# Nanobody variants against a RiboL-PSP-HEPN domain

An arginine projects from a helix of the target, a RiboL-PSP-HEPN domain-containing protein from Alphaproteobacteria, offering a binder both a charged tip and a long nonpolar stem. It belongs to a largely helical site, approached here by a 123-residue nanobody (VHH). Every structure and binding outcome below comes from computation rather than experiment.

Target sequence: MASSRFQDLQARVKELKRMLLPSKFDPTGSYKDPLRVTTRALSFRVLTHAEVETYLEDRVLEVATTALDAWEMNKFVSVVTFHLIGFGGRATDRPPDSLHATEPNKIKQWPSKTLIDDRFSKCVSEFNKRIRLENHGIKEKNIMEMFIPIGFDMGKCDAIFLQAMSNFGEARGAVAHTSGKGHVQKAVDPKDEYTTLQKLIASLEVIDGEFDRLLNASKAPQ

Starting nanobody: QVQLQESGGGLVQPGGSLRLSCAASGFTFSIFYMGWVRQAPGEGREWVSAINDIGSTTYYADSVKGRFTIARDNVKNTLYLLMDSLKSDDTAVYYCARVPTGSSPTDFEFIYWGQGTQVTVSS

Structure prediction before any mutation:
């Protein structure tokens, strides 16, 4: 069964289709007022890309914070916990030489360096910042940076999926980097935009299932 | 270590408004979903509202939809609940809580909530 976040993604895409794309697709790809149709189809691409990106970020961070909740509440360690600690930090800190620092400020820094609670919390916080503030897309590089640190089974990300995501990111980028006047000369068939997106959404169903598996694995058993 | 301190409660007439605040410390506020829970006299705890980590998604119980607004300030580490069109049924102690992650914020089993703030709606 698809997650509620995936169902919400599907519903938002359906609404965007209703608002932006023709209710009936022309088999020839020819429309009255082709500039308006093209502008709306490009808007559909940009807005649905944002919906897919937000969906992935929300699911990844849901898994990460669930693992932290489980540790804080129940001292439960999961495969997600190990991946976040292993991939969340930038460098491995060495233990201090002494608890009796000659400079008082060094003592104030040691909880995050000597206590696993503080270290794990910091790893999740840094991961959250990377996802929310530094992630700029859904291409293969972005997928790797989002999925590997939570222990996502990358075998679920086959080459066809990764290419489709990268193609979608590049197609969105072509709109975002082009002057509004310049890019309107490239014809866009709204049927092709919708069909391509529907195939991508369908491929995310396997991805959604893996997020659910990780989410369940990150919770303390009872 | 985790500290949540609610304020802004009080006595108000039906139809009135109140703004609750929750000051958070001892954890990284900005990465967690947060929420409000209330407990009326002689009743169990009732989920009221929740908000995601960045404030982009909000959730409301059916009993408060359209009347209450949840908000957060991740710079000040503060959670808010703006309560409008208050009714006698809204009389309760309101608690700020860190929301368990998952698809629904309706199951609060946490020990991470404050002492609460009393809201009393009566004529």
């Amino acid at each position: 069964m698809a997650s509620s976040r995936f169902q919400d993604l599907q519903a938002r895409v359906k609404e965007l289709k209703r608002m932006l794309l023709p209710s009936k697709f022309d088999p020839t790809g020819s429309y009255k007022d082709p500039l308006r149709v093209t502008t709306r189809a490009l808007s559909f691409r940009v807005l649905t890309h944002a919906e897919v990106e937000t969906y992935l970020e929300d699911r990844v961070l849901e898994v990460a914070t669930t693992a932290l909740d489980a540790w804080e509440m129940n001292k439960f360690v999961s495969v997600v916990t190990f991946h976040l600690i292993g991939f969340g930090g930038r460098a491995t800190d060495r233990p201090p030489d002494s608890l009796h620092a000659t400079e008082p400020n060094k003592i104030k820094q040691w909880p995050s360096k000597t206590l696993i609670d503080d270290r794990f919390s910091k790893c999740v916080s840094e991961f959250n910042k990377r996802i929310r503030l530094e992630n700029h897309g859904i291409k293969e590089k972005n997928i790797m940076e989002m999925f590997i640190p939570i222990g996502f089974d990358m075998g679920k990300c086959d080459a066809i999926f990764l290419q489709a995501m990268s193609n979608f990111g590049e197609a969105r980028g072509a709109v975002a980097h082009t002057s509004g006047k310049g890019h309107v000369q490239k014809a866009v068939d709204p049927k092709d935009e919708y069909t391509t997106l529907q195939k991508l959404i369908a491929s995310l169903e396997v991805i959604d299932g893996e997020f659910d598996r990780l989410l369940n694995a990150s919770k303390a058993p009872q | 270590q985790v500290q949540l301190q609610e304020s802004g409660g009080g006595l108000v007439q039906p139809g009135g408004s109140l703004r609750l605040s929750c000051a958070a410390s001892g954890f990284t506020f900005s990465i967690f979903y947060m929420g409000w829970v209330r407990q009326a006299p002689g009743e169990g705890r009732e989920w009221v509202s929740a908000i995601n980590d960045i404030g982009s998604t909000t959730y409301y119980a059916d009993s408060v939809k359209g009347r209450f607004t949840i908000a957060r300030d991740n710079v000040k580490n503060t959670l808010y609940l703006l309560m409008d069109s208050l009714k006698s049924d809204d009389t309760a102690v309101y608690y700020c809580a860190r929301v368990p992650t998952g698809s629904s914020p309706t199951d609060f089993e946490f020990i991470y909530w404050g002492q609460g703030t009393q809201v009393t709606v009566s004529s």

Numbering is sequential along each chain and follows no antibody scheme. Each trial is built on and compared with the baseline, the best design up to that point.

## CDR1 and CDR2 on the helical face

In the starting model, CDR2 meets target R132: binder D53 forms a salt bridge with it and a hydrogen bond to target N128, while binder I54 rests against the arginine. In CDR1, T28 and Y33 hydrogen-bond to target S125 and R5 respectively, I31 lies against target S125 and N128, and F32 covers target L68. In CDR3, R98 pairs with target D69 and E72, while T101 touches target T65 and makes a backbone hydrogen bond to D69.

Trial 1 substitutes F to A at position 32 and D to N at position 53. Per the model, the pair probably impairs recognition of the target severely, and the baseline stands. No reliable complex emerges, so any explanation is an inference. Alanine lacks the ring that covers target L68, and asparagine lacks the charge that pairs with target R132. Either loss could be responsible.

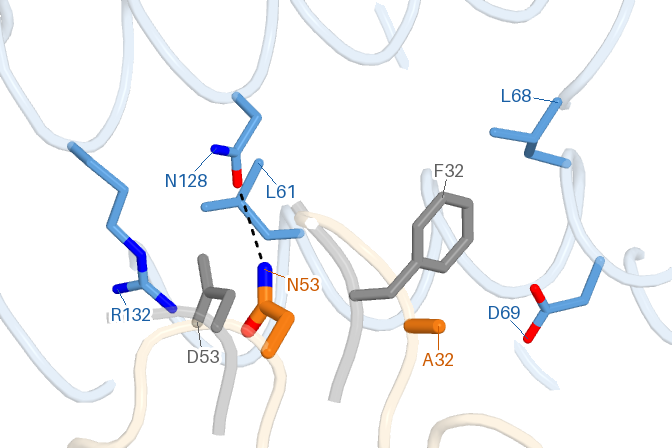
D to N at position 53 and F to A at position 32 near target L68, N128 and R132, with old side chains gray, new ones orange and target residues blue. Dashes in these pictures mark polar contacts in a single prediction; only those that persist from model to model count as bonds in the text.

Trial 2 substitutes I to H at position 31 and D to E at position 53. Following these changes, the nanobody is predicted to bind far more weakly, and neither is kept. The model again fails to place it with confidence. Glutamate retains the charge but may reach too far for target N128 and R132, while histidine puts a polar ring where an aliphatic side chain meets the helix.

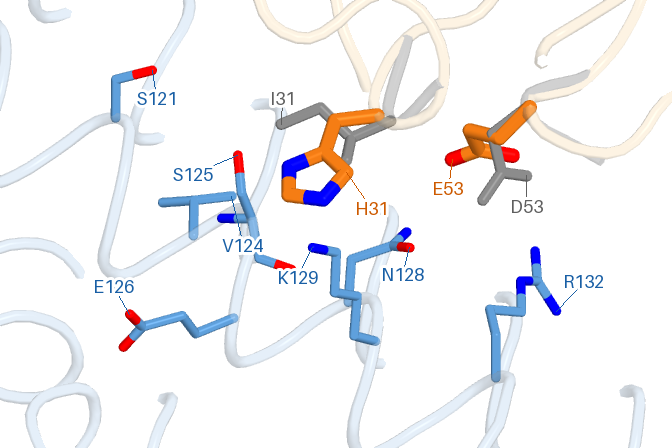
I to H at position 31 and D to E at position 53, laid onto the earlier design's pose near target S125, N128 and R132.

Trial 3 substitutes I to V at position 54 and, in CDR3, G to A at position 102. The modeled complex suggests that the pair does not appreciably change binding, so the baseline remains. Valine still rests on target R132. Binder G102 only grazes target R5, E62 and T66, and alanine grazes R5 alone. New contacts from binder F32 to target T65 and from binder Y112 to target M73 bring no net advantage.

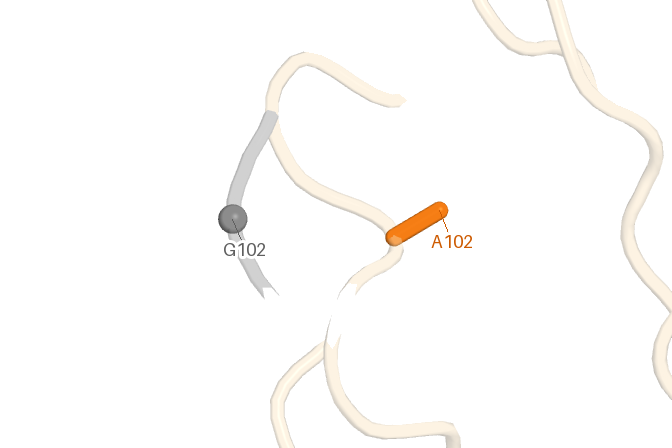
G to A at position 102, with the old binder laid onto the new pose and no target residue close enough to draw.

## CDR3 along T65, D69 and the N-terminal helix

Trial 4 substitutes T to S at position 101 and P to I at position 105. For this variant, the predicted strength of binding grows, and it becomes the baseline. S101 keeps threonine's contacts, adds hydrogen bonds to target T65 and D69, and engages target T66 through packing and a backbone hydrogen bond. Where proline has no steady partner, I105 lies against target S4, R5 and D8 and makes a backbone hydrogen bond to S4. A smaller side chain and a less constrained backbone may let the loop settle closer, although neither substitution can be credited alone.

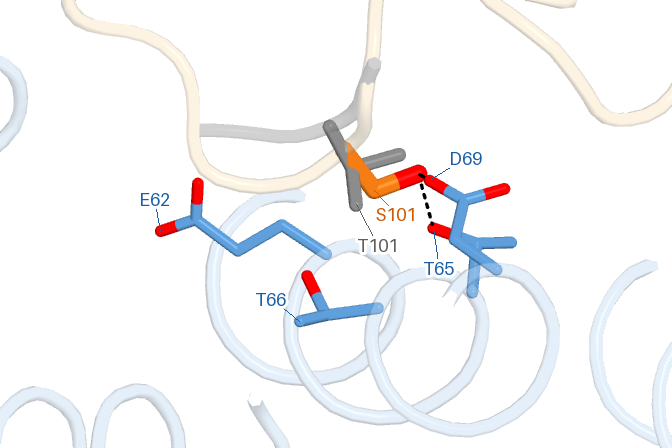
T to S at position 101, with target E62, T65, T66 and D69.

Trial 5 substitutes S to R at position 101. Per the model, this probably impairs recognition, and serine stays. Arginine extends along target L61, E62 and T65 and still hydrogen-bonds to T65, but it gives up the bonds to T66 and D69 and brings positive charge near target R132. Binder D53 also loses its bond to target N128, and binder I105 its packing against target S4 and R5. Both bulk and charge repulsion plausibly contribute.

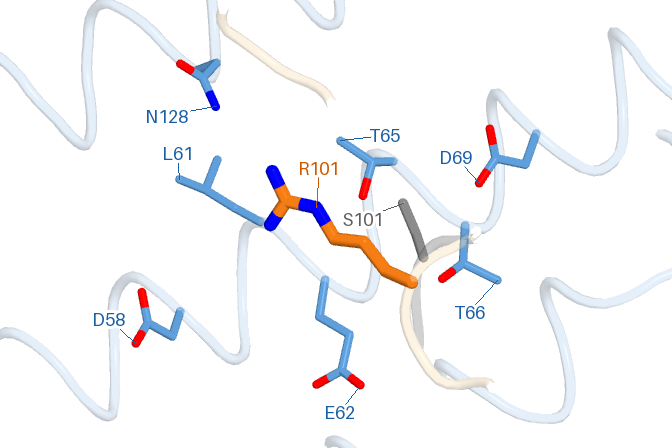
S to R at position 101, with target L61, E62, T65, T66 and D69.

Trial 6 substitutes I to L at position 105 and I to M at position 111, both in CDR3. Following these changes, the nanobody is expected to bind more strongly, and both enter the baseline. L105 retains only the contact with target R5. M111 reaches target D69 as well as M73, which isoleucine already touches. Elsewhere, binder I31 gains target V124 and binder Y112 gains target M73. Flexible methionine may fit this surface better than branched isoleucine, but the trial does not separate the two substitutions.

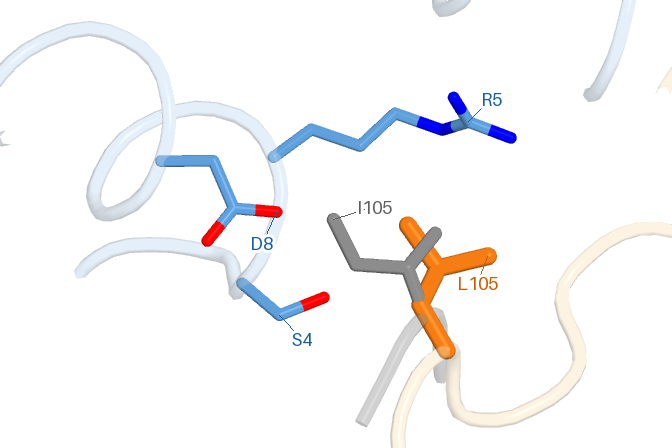
I to L at position 105, with target S4, R5 and D8.

## The surface around N128

Trial 7 substitutes I to D at position 31 in CDR1. The modeled complex suggests that this greatly loosens binding relative to the baseline, which keeps isoleucine. Aspartate stays against target S125 and N128 and even adds a hydrogen bond to S125, but it loses target T65 and V124. Binder S101 also loses its packing against target T66 and one hydrogen bond to D69, and binder Y112 leaves target M73. The new bond apparently cannot repay the lost nonpolar contact and the cost of partly burying a charge.

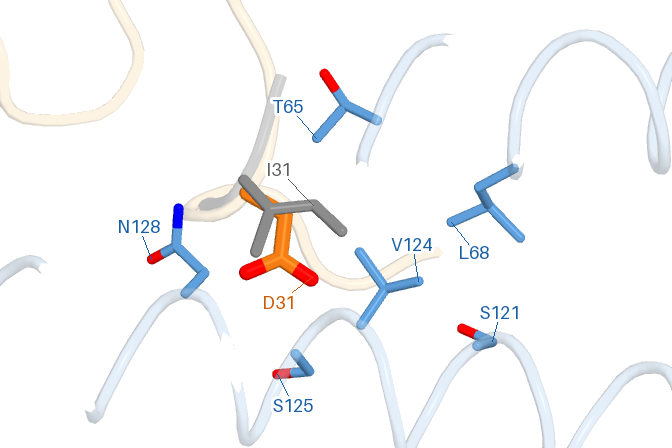
I to D at position 31, with target T65, V124, S125 and N128.

Trial 8 substitutes D to N at position 53 and L to P at position 105. For this variant, the computed strength of binding shrinks sharply, and the baseline is unchanged. The model yields no dependable arrangement to inspect. Proline is compatible with a complex in the starting design, which casts suspicion on the missing salt bridge to target R132, although removing leucine from target R5 may add to the damage.

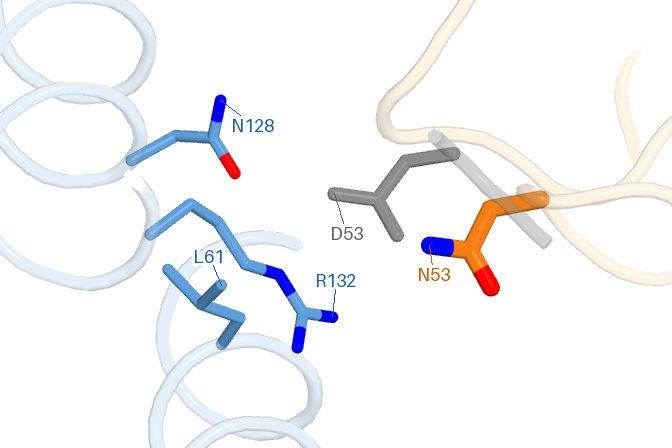
D to N at position 53, with target L61, N128 and R132.

Trial 9 substitutes F to T at position 32 and D to R at position 53. Per the model, recognition is probably much impaired, and the pair is dropped. The nanobody's placement is uncertain, leaving only chemical reasoning. Threonine is unlikely to span target T65 and L68 as phenylalanine does, and arginine would confront target R132 with a like charge.

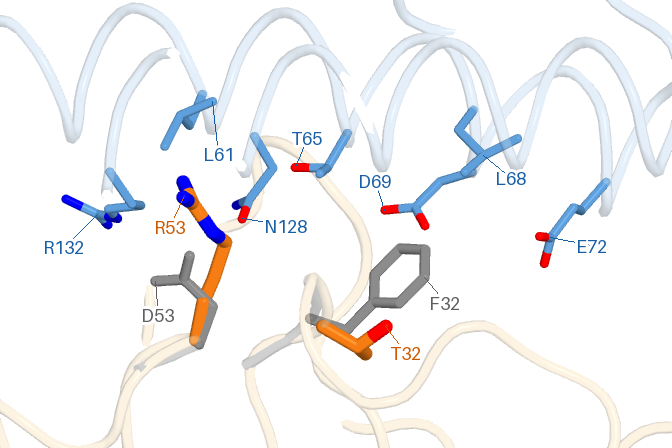
D to R at position 53 and F to T at position 32, laid onto the earlier design's pose near target T65, L68, N128 and R132.

## The acidic patch and its surroundings

Trial 10 substitutes R to K at position 98 and Y to F at position 112, both in CDR3. Following these changes, the nanobody is predicted to bind much more weakly, and neither is carried forward. Arginine bridges target D69 and E72, whereas lysine reaches only D69. F112 loses tyrosine's contact with target M73. Binder F32 gains a contact with target D69, but the hydrogen bond from binder Y33 to target R5 and the backbone bond from binder S101 to D69 disappear. Arginine's broad guanidinium group seems better suited to spanning two carboxylates, though the missing tyrosine hydroxyl may also matter.

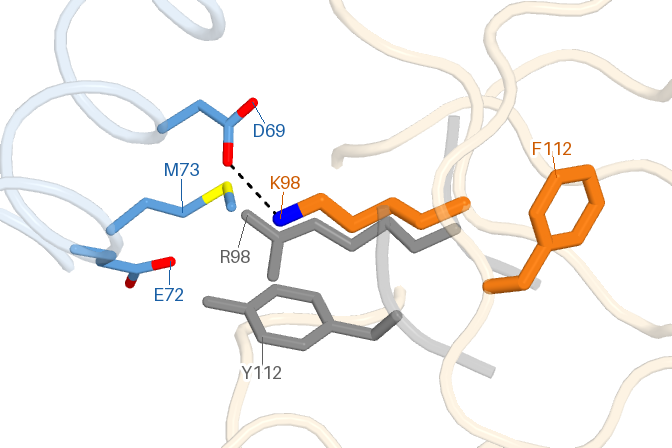
R to K at position 98 and Y to F at position 112, with target D69, E72 and M73.

Trial 11 substitutes Y to K at position 33 in CDR1 and P to E at position 100 in CDR3. The modeled complex suggests essentially unchanged binding, and the baseline is retained. Lysine gives up the hydrogen bond to target R5 and places a like charge beside it. Glutamate, like proline, only brushes target D69. The contacts do not explain why these seemingly unfavorable charges are tolerated.

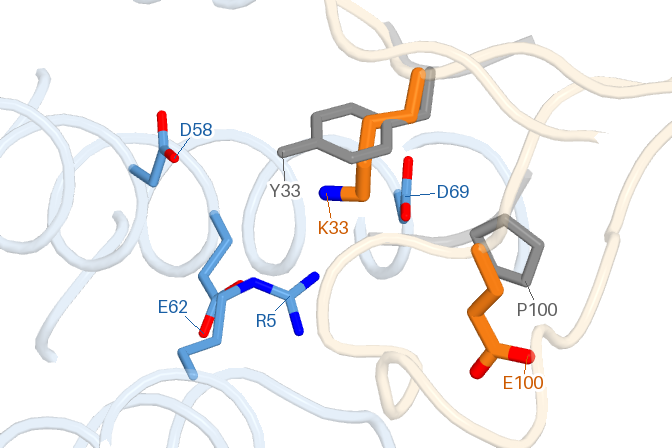
Y to K at position 33 and P to E at position 100, with target R5, D58, E62 and D69.

Trial 12 substitutes P to K at position 100. For this variant, the modeled strength of binding grows, and K100 joins the baseline. Both residues make only marginal contact with target D69, so direct contacts do not account for the gain. Longer-range attraction to the acidic patch or a change in loop flexibility is possible. The tolerance of glutamate in trial 11, albeit beside a second substitution, cautions against invoking charge alone.

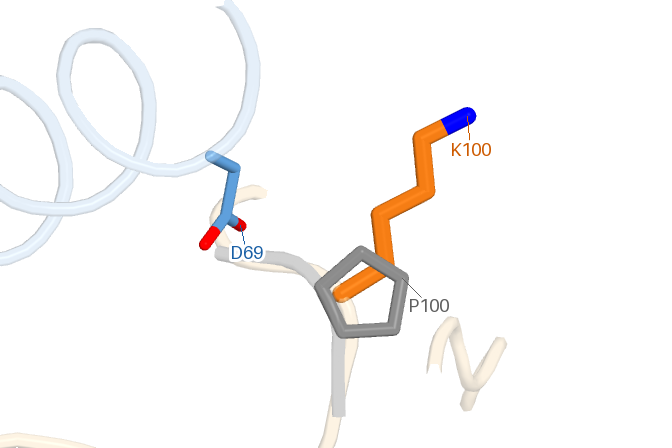
P to K at position 100, with target D69.

Trial 13 substitutes R to N at position 98. Per the model, this probably impairs recognition drastically, and arginine is kept. No trustworthy complex is obtained. Short, neutral asparagine cannot form the salt bridges to target D69 and E72, which suggests that they help anchor CDR3.

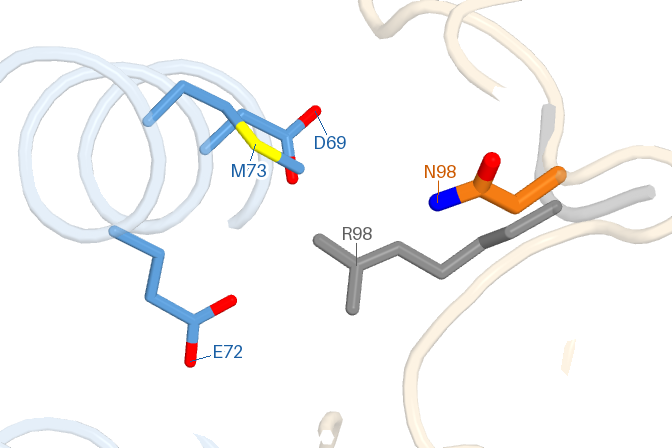
R to N at position 98, with target D69, E72 and M73.

Trial 14 substitutes I to N at position 31 and S to V at position 101. Following these changes, the nanobody is expected to bind far more weakly, and the baseline holds. The model does not settle on a binding mode. Asparagine would put a polar amide where isoleucine meets target V124, S125 and N128, and valine has no hydroxyl to offer target T65 and D69. Their separate contributions are unknown.

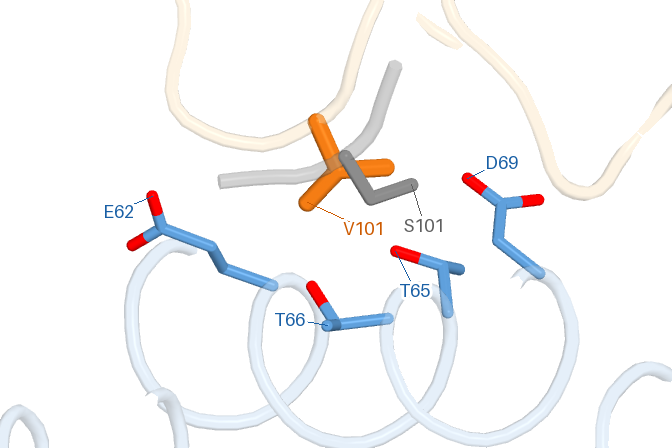
S to V at position 101, with target E62, T65, T66 and D69.

## The interface as a whole

The best design is the trial 12 variant, which is predicted to bind far better than the starting nanobody. Its net substitutions all lie in CDR3: P to K at position 100, T to S at position 101, P to L at position 105 and I to M at position 111.

Final nanobody: QVQLQESGGGLVQPGGSLRLSCAASGFTFSIFYMGWVRQAPGEGREWVSAINDIGSTTYYADSVKGRFTIARDNVKNTLYLLMDSLKSDDTAVYYCARVKSGSSLTDFEFMYWGQGTQVTVSS

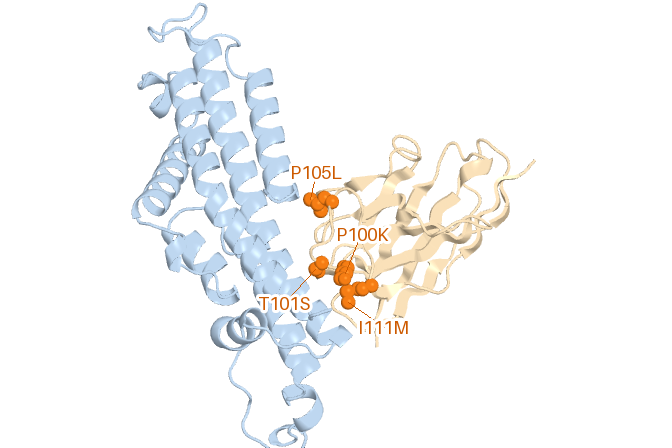
The whole final complex, with the target pale blue, the binder pale orange and side chains that differ from the start as orange spheres.

The predictions favor arginine at binder position 98 to bridge target D69 and E72, a small hydroxyl side chain at 101 to engage target T65, T66 and D69, and nonpolar isoleucine at 31 against target V124, S125 and N128. Single substitutions support each of these, as well as lysine over proline at 100. Paired substitutions point, less directly, to aspartate at 53 for target N128 and R132, an aromatic ring at 32 over target T65 and L68, leucine at 105 beside target R5, and methionine at 111 and tyrosine at 112 around target M73. In the final model, that tyrosine also hydrogen-bonds to target E72.

Binder positions 33, 54 and 102 appear tolerant of the substitutions tried. The predictions disfavor a charged or polar residue at 31, a bulky cation at 101 and any tested replacement of R98, and every variant that alters D53 or removes the F32 ring is computed to bind far more weakly.